# Side-chain swaps in a minibinder against Mytilus Toll-like receptor 4

Target, Toll-like receptor 4 from Mytilus (possibly a single domain): MKGAYGYHRLETEDHYQFDAFVSYADSDRHFPKDEMVDYLEKQKNFRLCIHHRDFIAGFGIAENITNAIHNSRKVVCVLSEDFLKSEWCLYEFNITLIEKTVARQGQDMIIMLRLGRINMKNIPTEIMYILKEDTYIEYPENEEDRGIFWEDLAESLAS

Starting binder: MMSEEELINIIANSAKLALKLARSREELEKVVKNFEKMAEKHLKDINPEAYEDFRKFLREALKK

Predicted complex (target, then binder):
Amino acid sequence: MKGAYGYHRLETEDHYQFDAFVSYADSDRHFPKDEMVDYLEKQKNFRLCIHHRDFIAGFGIAENITNAIHNSRKVVCVLSEDFLKSEWCLYEFNITLIEKTVARQGQDMIIMLRLGRINMKNIPTEIMYILKEDTYIEYPENEEDRGIFWEDLAESLAS
Amino acid sequence: MMSEEELINIIANSAKLALKLARSREELEKVVKNFEKMAEKHLKDINPEAYEDFRKFLREALKK
């Protein structure tokens, strides 16, 4: 049985400002700003924290990242070759691991999305550690498979 | 399951990145303050020696 606002969370612990903080490289910004917002916010009513849209002017970037992660139920990492090269994305990932460990008692709060091809040899140890425990959701190149992708992502967010 | 050593390393690496990416003296001071608070809350009781070493590292970073 499903309530209107709380069922897709099931546990109904809605003390977070956002359902997910989305971590992404600047070169991939079209995906969270357009596609994720269109599907997850506008159609599915999830609340997303997206870097330049939702960060508070006047705060340092590191402080904004810490606050975004603390105030989000989950973190979605948009993995791409550029994500792996971004020191800000690596910082966000490290802060997320700390949050998972010290505030979330190790509970799974990280969703890994693969955007495009990634050379597995270039994956930092910290990210590889998480990938060994969880599978990632792959963004398909063809439009036919995108419905399944969005359903999988929404289910991961709701869980 | 993240071990104590892994947590200490990730906090240290996170601080190194934040210090490297700070764009002003003001931001650098905020980074040090925030990581000192994080370490006091999460490392001090677990490993007091690592906590004190980390505080020393942060203070040395302010001297640059």

All structures and outcomes described here are computational predictions, not measurements.

## 1. L7F/L17M

In the binder's first helix, Leu7 rests against target Thr101 and Val102, and Leu17 against target Glu87, Leu90 and Tyr91. With both swapped, the modelled interaction is essentially unchanged, and the starting binder remains the working design. Phe7 keeps the same partners, while Met17 loses Glu87. Binder Glu6 gains a hydrogen bond to target Tyr129 as binder Met1 loses one, so gains and losses may cancel.

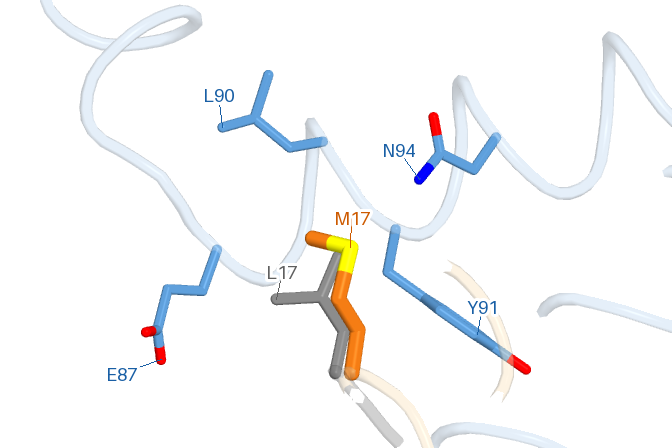
L17M near target Glu87, Leu90, Tyr91 and Asn94, with the old side chain gray, the new one orange and the target's residues blue. Throughout, dashed lines are the polar contacts of just the one model drawn; the description keeps to bonds found in a majority of the models.

## 2. A18E

Binder Ala18, in the first helix, lies against target Tyr91. Glutamate makes the modelled interaction much weaker, and the swap is dropped. The variant has no reliably predicted placement on the target. A longer, charged side chain probably fits poorly so close to the aromatic ring.

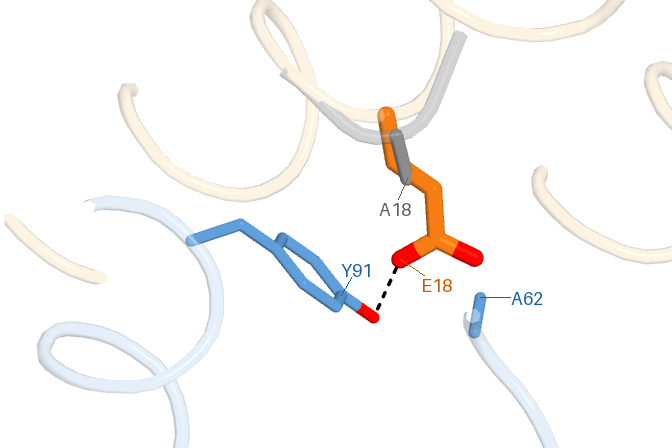
A18E with target Ala62 and Tyr91.

## 3. I10L

Ile10, on the same binder helix, contacts target Asn94, Leu97 and Ile98. The modelled interaction gets stronger with leucine, and this variant becomes the working design. Leu10 has the same partners and binder Met1 loses its backbone hydrogen bond to target Tyr129, so the contacts do not explain the gain. Leucine's greater preference for helices may contribute.

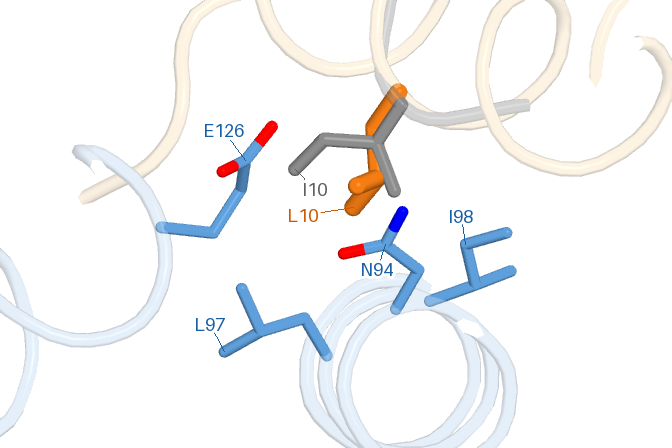
I10L with target Asn94, Leu97, Ile98 and Glu126.

## 4. A18L

Leucine replaces binder Ala18, the methyl group beside target Tyr91. The modelled interaction weakens sharply, so alanine stays. Leu18 reaches target Ala62 and Trp88 as well as Tyr91, but these added contacts may reflect crowding. Since leucine is uncharged, size appears to matter here.

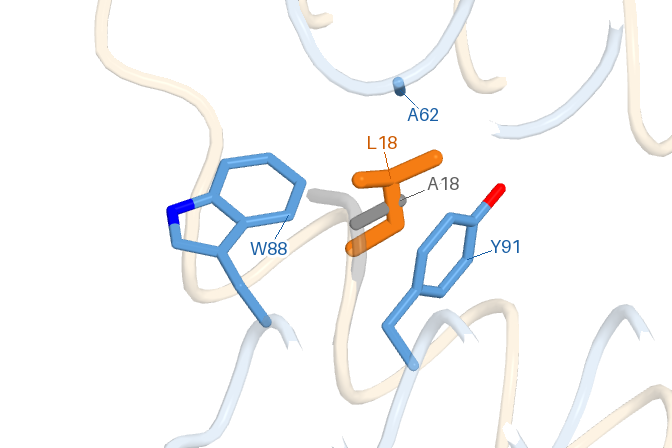
A18L with target Ala62, Trp88 and Tyr91.

## 5. L21A

Near the end of the binder's first helix, Leu21 touches target Glu87 and Trp88. Shortening it to alanine leaves a far weaker modelled interaction, and leucine is retained. Ala21 reaches only Trp88, and probably covers too little of that large ring and its surroundings.

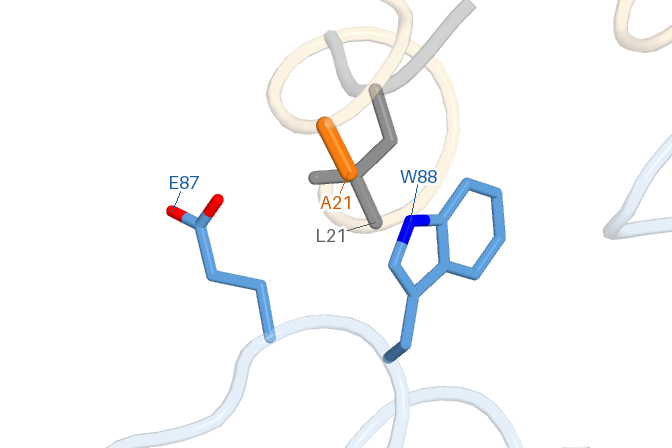
L21A with target Glu87 and Trp88.

## 6. L21I/E27M

Binder Leu21 sits against target Glu87 and Trp88, while Glu27, in the binder's second helix, only grazes target Gly60 and Ile61. Together the swaps weaken the modelled interaction, and neither is kept. Ile21 adds target Tyr91 to its partners, and Met27 meets target Ile61 and Trp88. The wider contact does not account for the loss, which cannot be assigned to either swap.

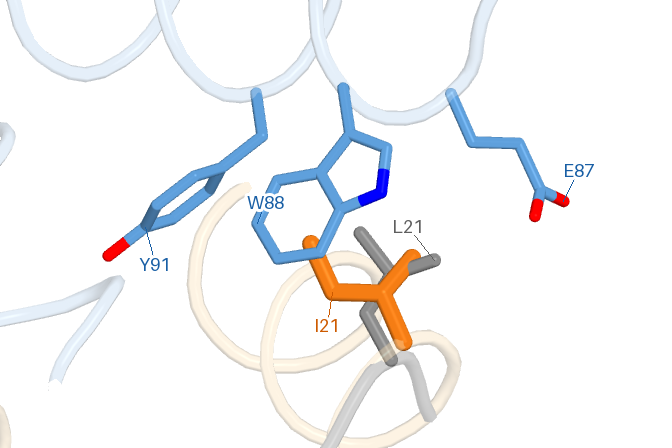
L21I with target Glu87, Trp88 and Tyr91.

## 7. K20G/N34A

Lys20, in the binder's first helix, forms a salt bridge with target Glu87, and Asn34, in its second, brushes target Glu63. The modelled interaction becomes much weaker, and the pair is discarded. Gly20 makes no lasting target contact, whereas Ala34 remains marginal. Losing the charge pair and placing flexible glycine in a helix are plausible causes, though the swaps are not separated.

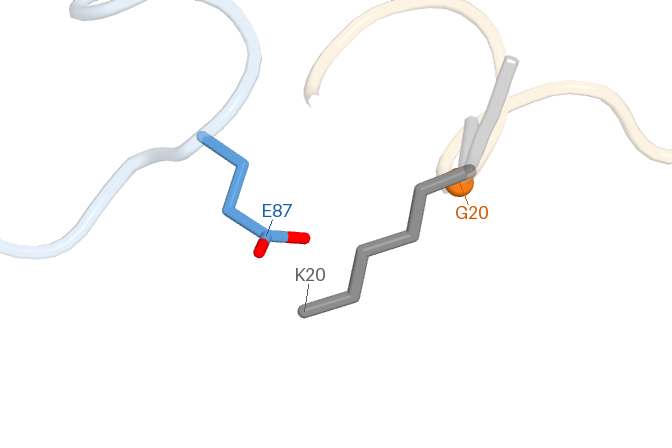
K20G with target Glu87.

## 8. A18V

Valine takes the place of binder Ala18 against target Tyr91. This greatly weakens the modelled interaction, and the working design stands. Val18 still touches Tyr91, and binder Met2 gains a backbone hydrogen bond to target Tyr129. With glutamate and leucine also disfavored, the likely explanation is a gap with room for little more than a methyl group.

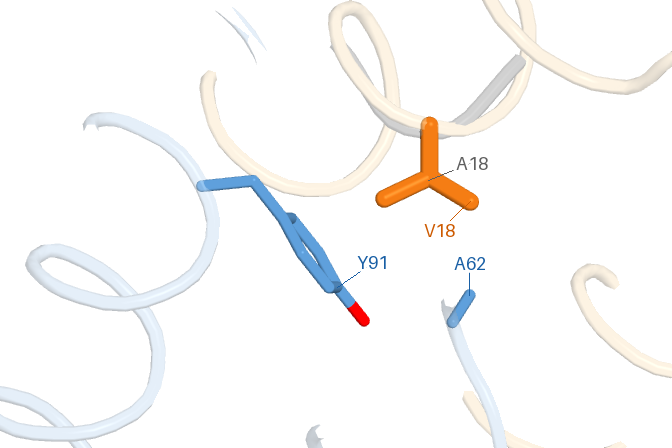
A18V with target Ala62 and Tyr91.

## 9. N34I

Binder Asn34 has only a glancing contact with target Glu63. Isoleucine gives a stronger modelled interaction and joins Leu10 in the working design. Ile34 settles firmly against Glu63. Although glutamate ends in a charge, its stem is nonpolar, and a hydrophobic neighbor may cover that stem better than asparagine does.

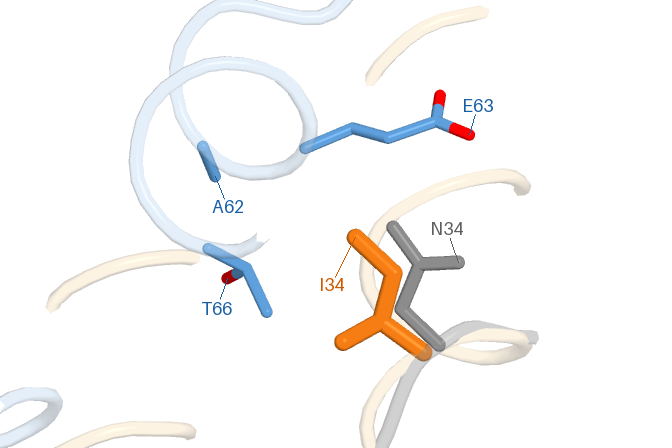
N34I with target Ala62, Glu63 and Thr66.

## 10. H42Y

His42, in the binder's second helix, leans on target Val102. Swapping in tyrosine makes little difference to the modelled interaction, so histidine stays. Tyr42 touches the same valine, suggesting that either flat ring can cover it.

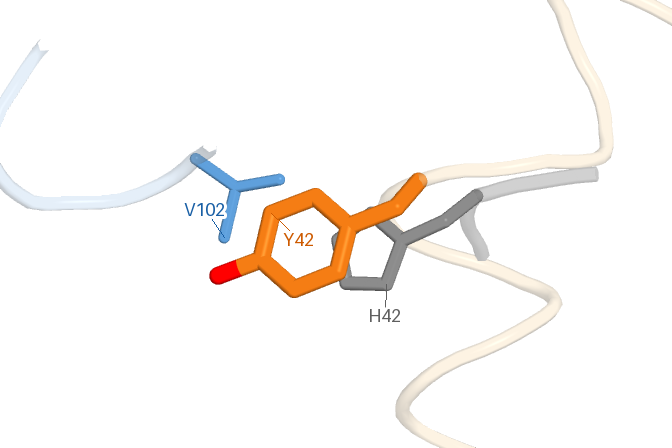
H42Y with target Val102.

## 11. E27F/K30V

Both sites lie early in the binder's second helix: Glu27 skims target Gly60, Ile61, Ala62 and Trp88, and Lys30 lies against target Phe59. The modelled interaction is far weaker, and the variant is set aside. Phe27 presses against Ile61, Ala62 and Trp88, while Val30 leaves Phe59 and scarcely reaches target Glu63. Crowding by the ring or the loss of lysine's reach could be responsible.

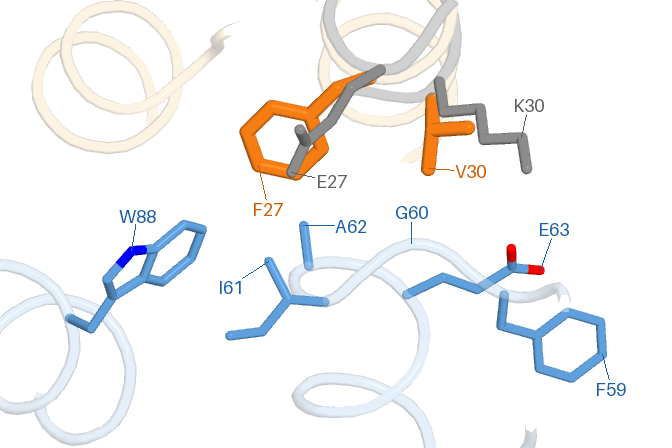
E27F/K30V with target Phe59, Gly60, Ile61, Ala62, Glu63 and Trp88.

## 12. S14K

Ser14, midway along the binder's first helix, faces target Tyr91. With lysine there, the modelled interaction weakens drastically, and serine is kept. No dependable binding arrangement is predicted. Like Ala18 one turn away, Ser14 probably occupies a space too tight for a long, charged side chain.

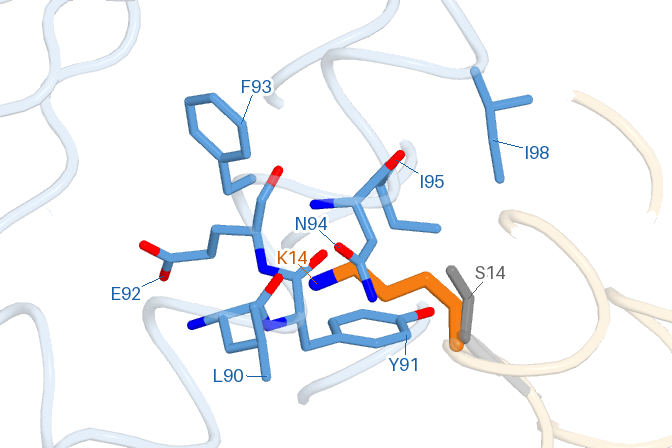
S14K, laid onto the earlier design's pose, with target Leu90, Tyr91, Glu92, Phe93, Asn94, Ile95 and Ile98.

## 13. A22S/L28K

Neither Ala22, in the loop between the binder's helices, nor Leu28, in the second helix, touches the target consistently. The modelled interaction gets stronger, and both swaps enter the working design. Ser22 and Lys28 also stay clear of the target, and binder Lys20 loses its close packing with target Glu87 while keeping the salt bridge. The contacts offer no explanation; an indirect effect on the binder's shape or charge is possible.

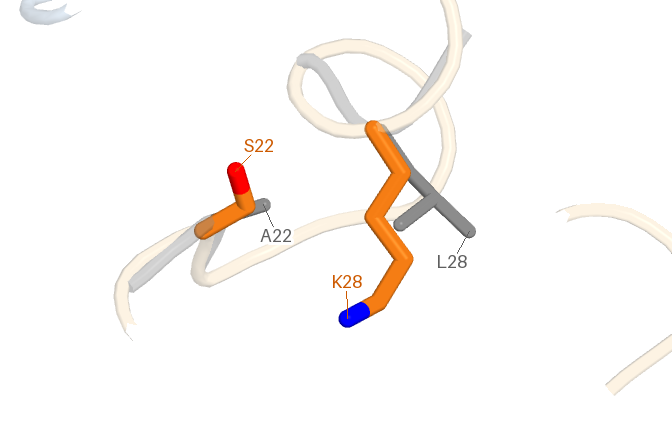
A22S/L28K, with no target residue close enough to be drawn.

## 14. M38F/H42M

On the binder's second helix, Met38 contacts target Ile98, and His42 contacts target Val102. The double swap yields a much weaker modelled interaction and is not adopted. Phe38 adds target Thr66, Met42 adds Ile98, and binder Lys30 trades a hydrogen bond to the backbone of target Gly58 for a salt bridge with target Glu63. Binder Leu7 loses Val102 and binder Ile11 loses Ile98, suggesting that the new side chains displace the first helix from this hydrophobic patch.

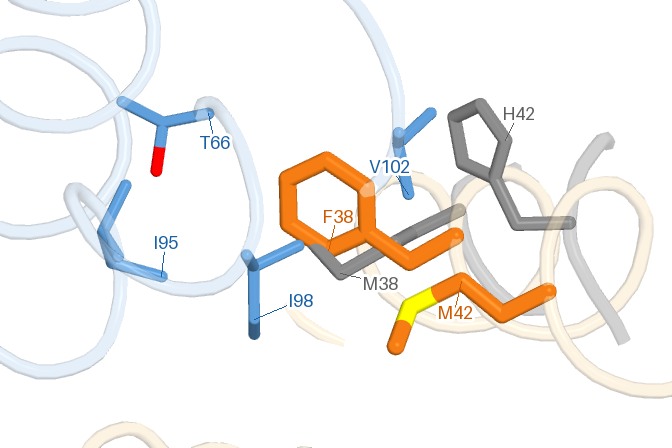
M38F/H42M with target Thr66, Ile95, Ile98 and Val102.

## 15. L7Y

Binder Leu7 now touches target Ile98, Thr101 and Val102. Tyrosine weakens the modelled interaction severely, so leucine remains. Tyr7 has the same partners, leaving the cause unclear. Phenylalanine was tolerated here alongside L17M in an earlier design, so the hydroxyl may be more troublesome than the ring on this largely nonpolar surface.

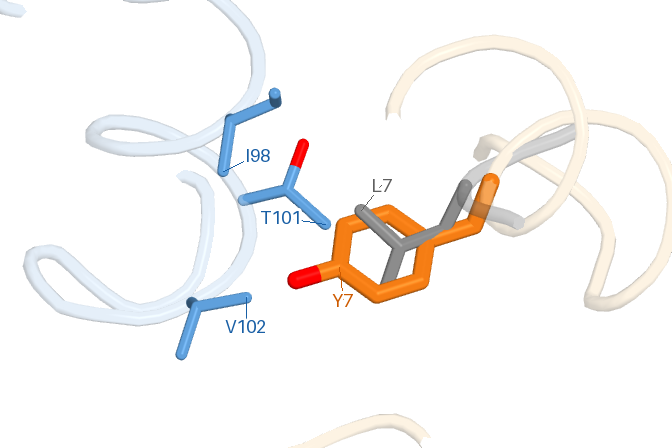
L7Y with target Ile98, Thr101 and Val102.

## 16. L10T

Binder Leu10 spans target Asn94, Leu97 and Ile98. The modelled interaction holds about steady with threonine, and the working design keeps leucine. Thr10 loses Leu97, while binder Met1 picks up target Gly106. A large hydrophobic residue therefore seems dispensable here, and helix preference alone cannot explain this position, since threonine also favors helices less than leucine.

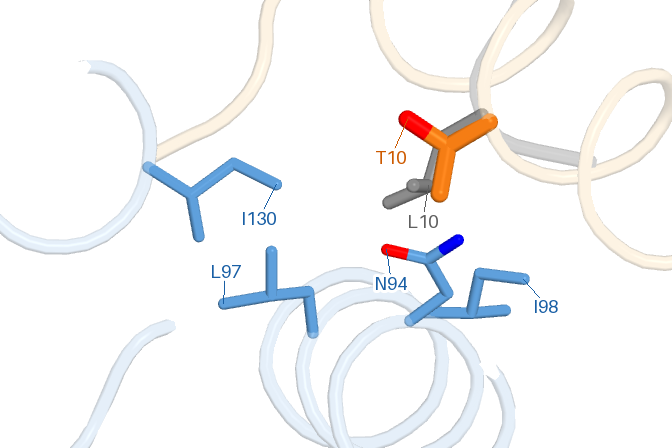
L10T with target Asn94, Leu97, Ile98 and Ile130.

## 17. H42M

Binder His42, next to target Val102, is changed to methionine alone. The modelled interaction gets weaker, and histidine is retained. Met42 extends to target Ile98, but binder Leu7 loses target Thr101. The flexible chain may disturb neighboring packing in a way that the histidine and tyrosine rings do not. The larger loss with M38F/H42M suggests that Phe38 adds a cost of its own.

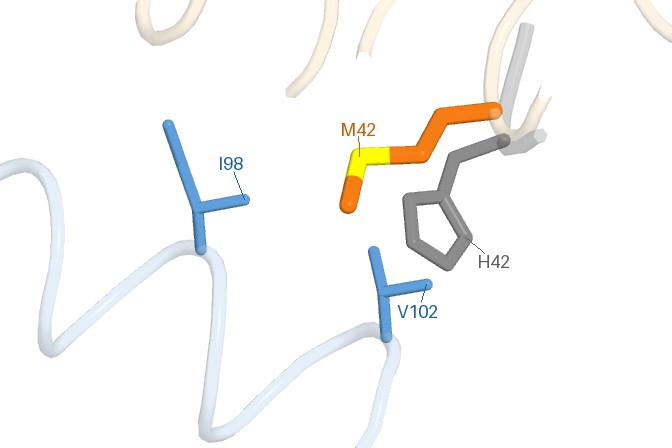
H42M with target Ile98 and Val102.

## 18. L21I/K30E

Binder Leu21 contacts target Glu87 and Trp88, and binder Lys30 donates a hydrogen bond to the backbone of target Gly58. A weaker modelled interaction results, and both swaps are dropped. Ile21 keeps the same partners. Glu30 instead hydrogen-bonds to the backbone of target Gly60 and lies against target Glu63, where like charges probably repel. Isoleucine may share the blame, since L21I/E27M also loses ground.

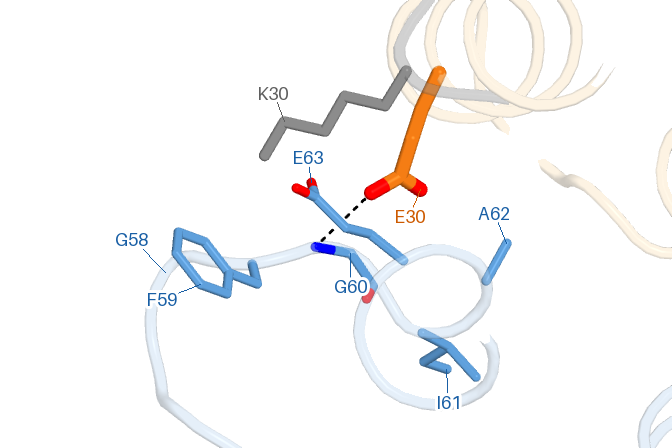
K30E with target Gly58, Phe59, Gly60, Ile61, Ala62 and Glu63.

## 19. I11N

Ile11, in the binder's first helix, rests on target Ile98. Asparagine weakens the modelled interaction and is not carried forward. Asn11 hardly reaches Ile98, and a new contact between binder Met38 and target His70 does not compensate. A polar amide is probably a poor substitute in this hydrophobic cluster.

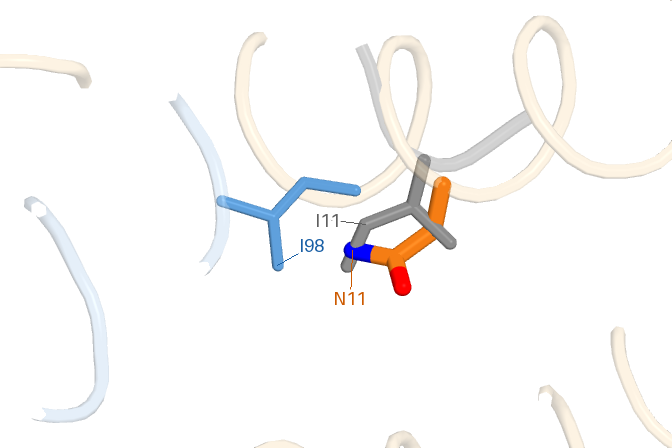
I11N with target Ile98.

## The final design and what the target favors

The best design carries I10L/A22S/L28K/N34I. Its modelled interaction is much stronger than the starting binder's, and its interface is predicted with confidence.

Final binder: MMSEEELINLIANSAKLALKLSRSREEKEKVVKIFEKMAEKHLKDINPEAYEDFRKFLREALKK

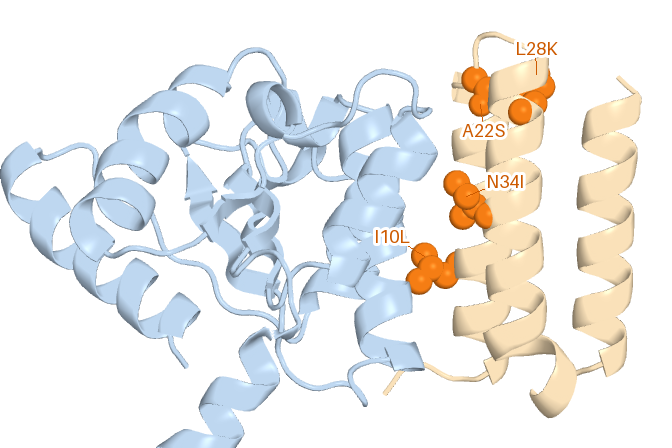
The final complex, with the target pale blue, the binder pale orange and the side chains that differ from the start as orange spheres.

The predictions favor a close fit along the target helix running from Glu87 to Val102. Target Tyr91 calls for small side chains at binder positions 14 and 18, with binder Leu17 and Phe35 alongside. At one end, binder Leu21 covers target Trp88, and binder Lys20 pairs with target Glu87. At the other, target Ile98, Thr101 and Val102 suit the nonpolar cluster of binder Leu7, Ile11 and Met38, with a ring at binder position 42. Binder position 10 does better with leucine than isoleucine, but also accepts threonine.

Around this core, the predictions favor isoleucine at binder position 34 against target Glu63, and are consistent with keeping binder Lys30 near the target's Gly58 loop. Binder Ser22 and Lys28 help as a pair without direct contact.

In the binder, the predictions argue against enlarging Ser14 or Ala18, trimming Leu21, and placing tyrosine at 7, asparagine at 11 or methionine at 42. Paired swaps suggest, less firmly, avoiding glycine at 20, phenylalanine at 27 or 38, and a negative charge at 30. Extra contact is a poor guide on this target, since several variants touch more of it yet are predicted to bind more weakly.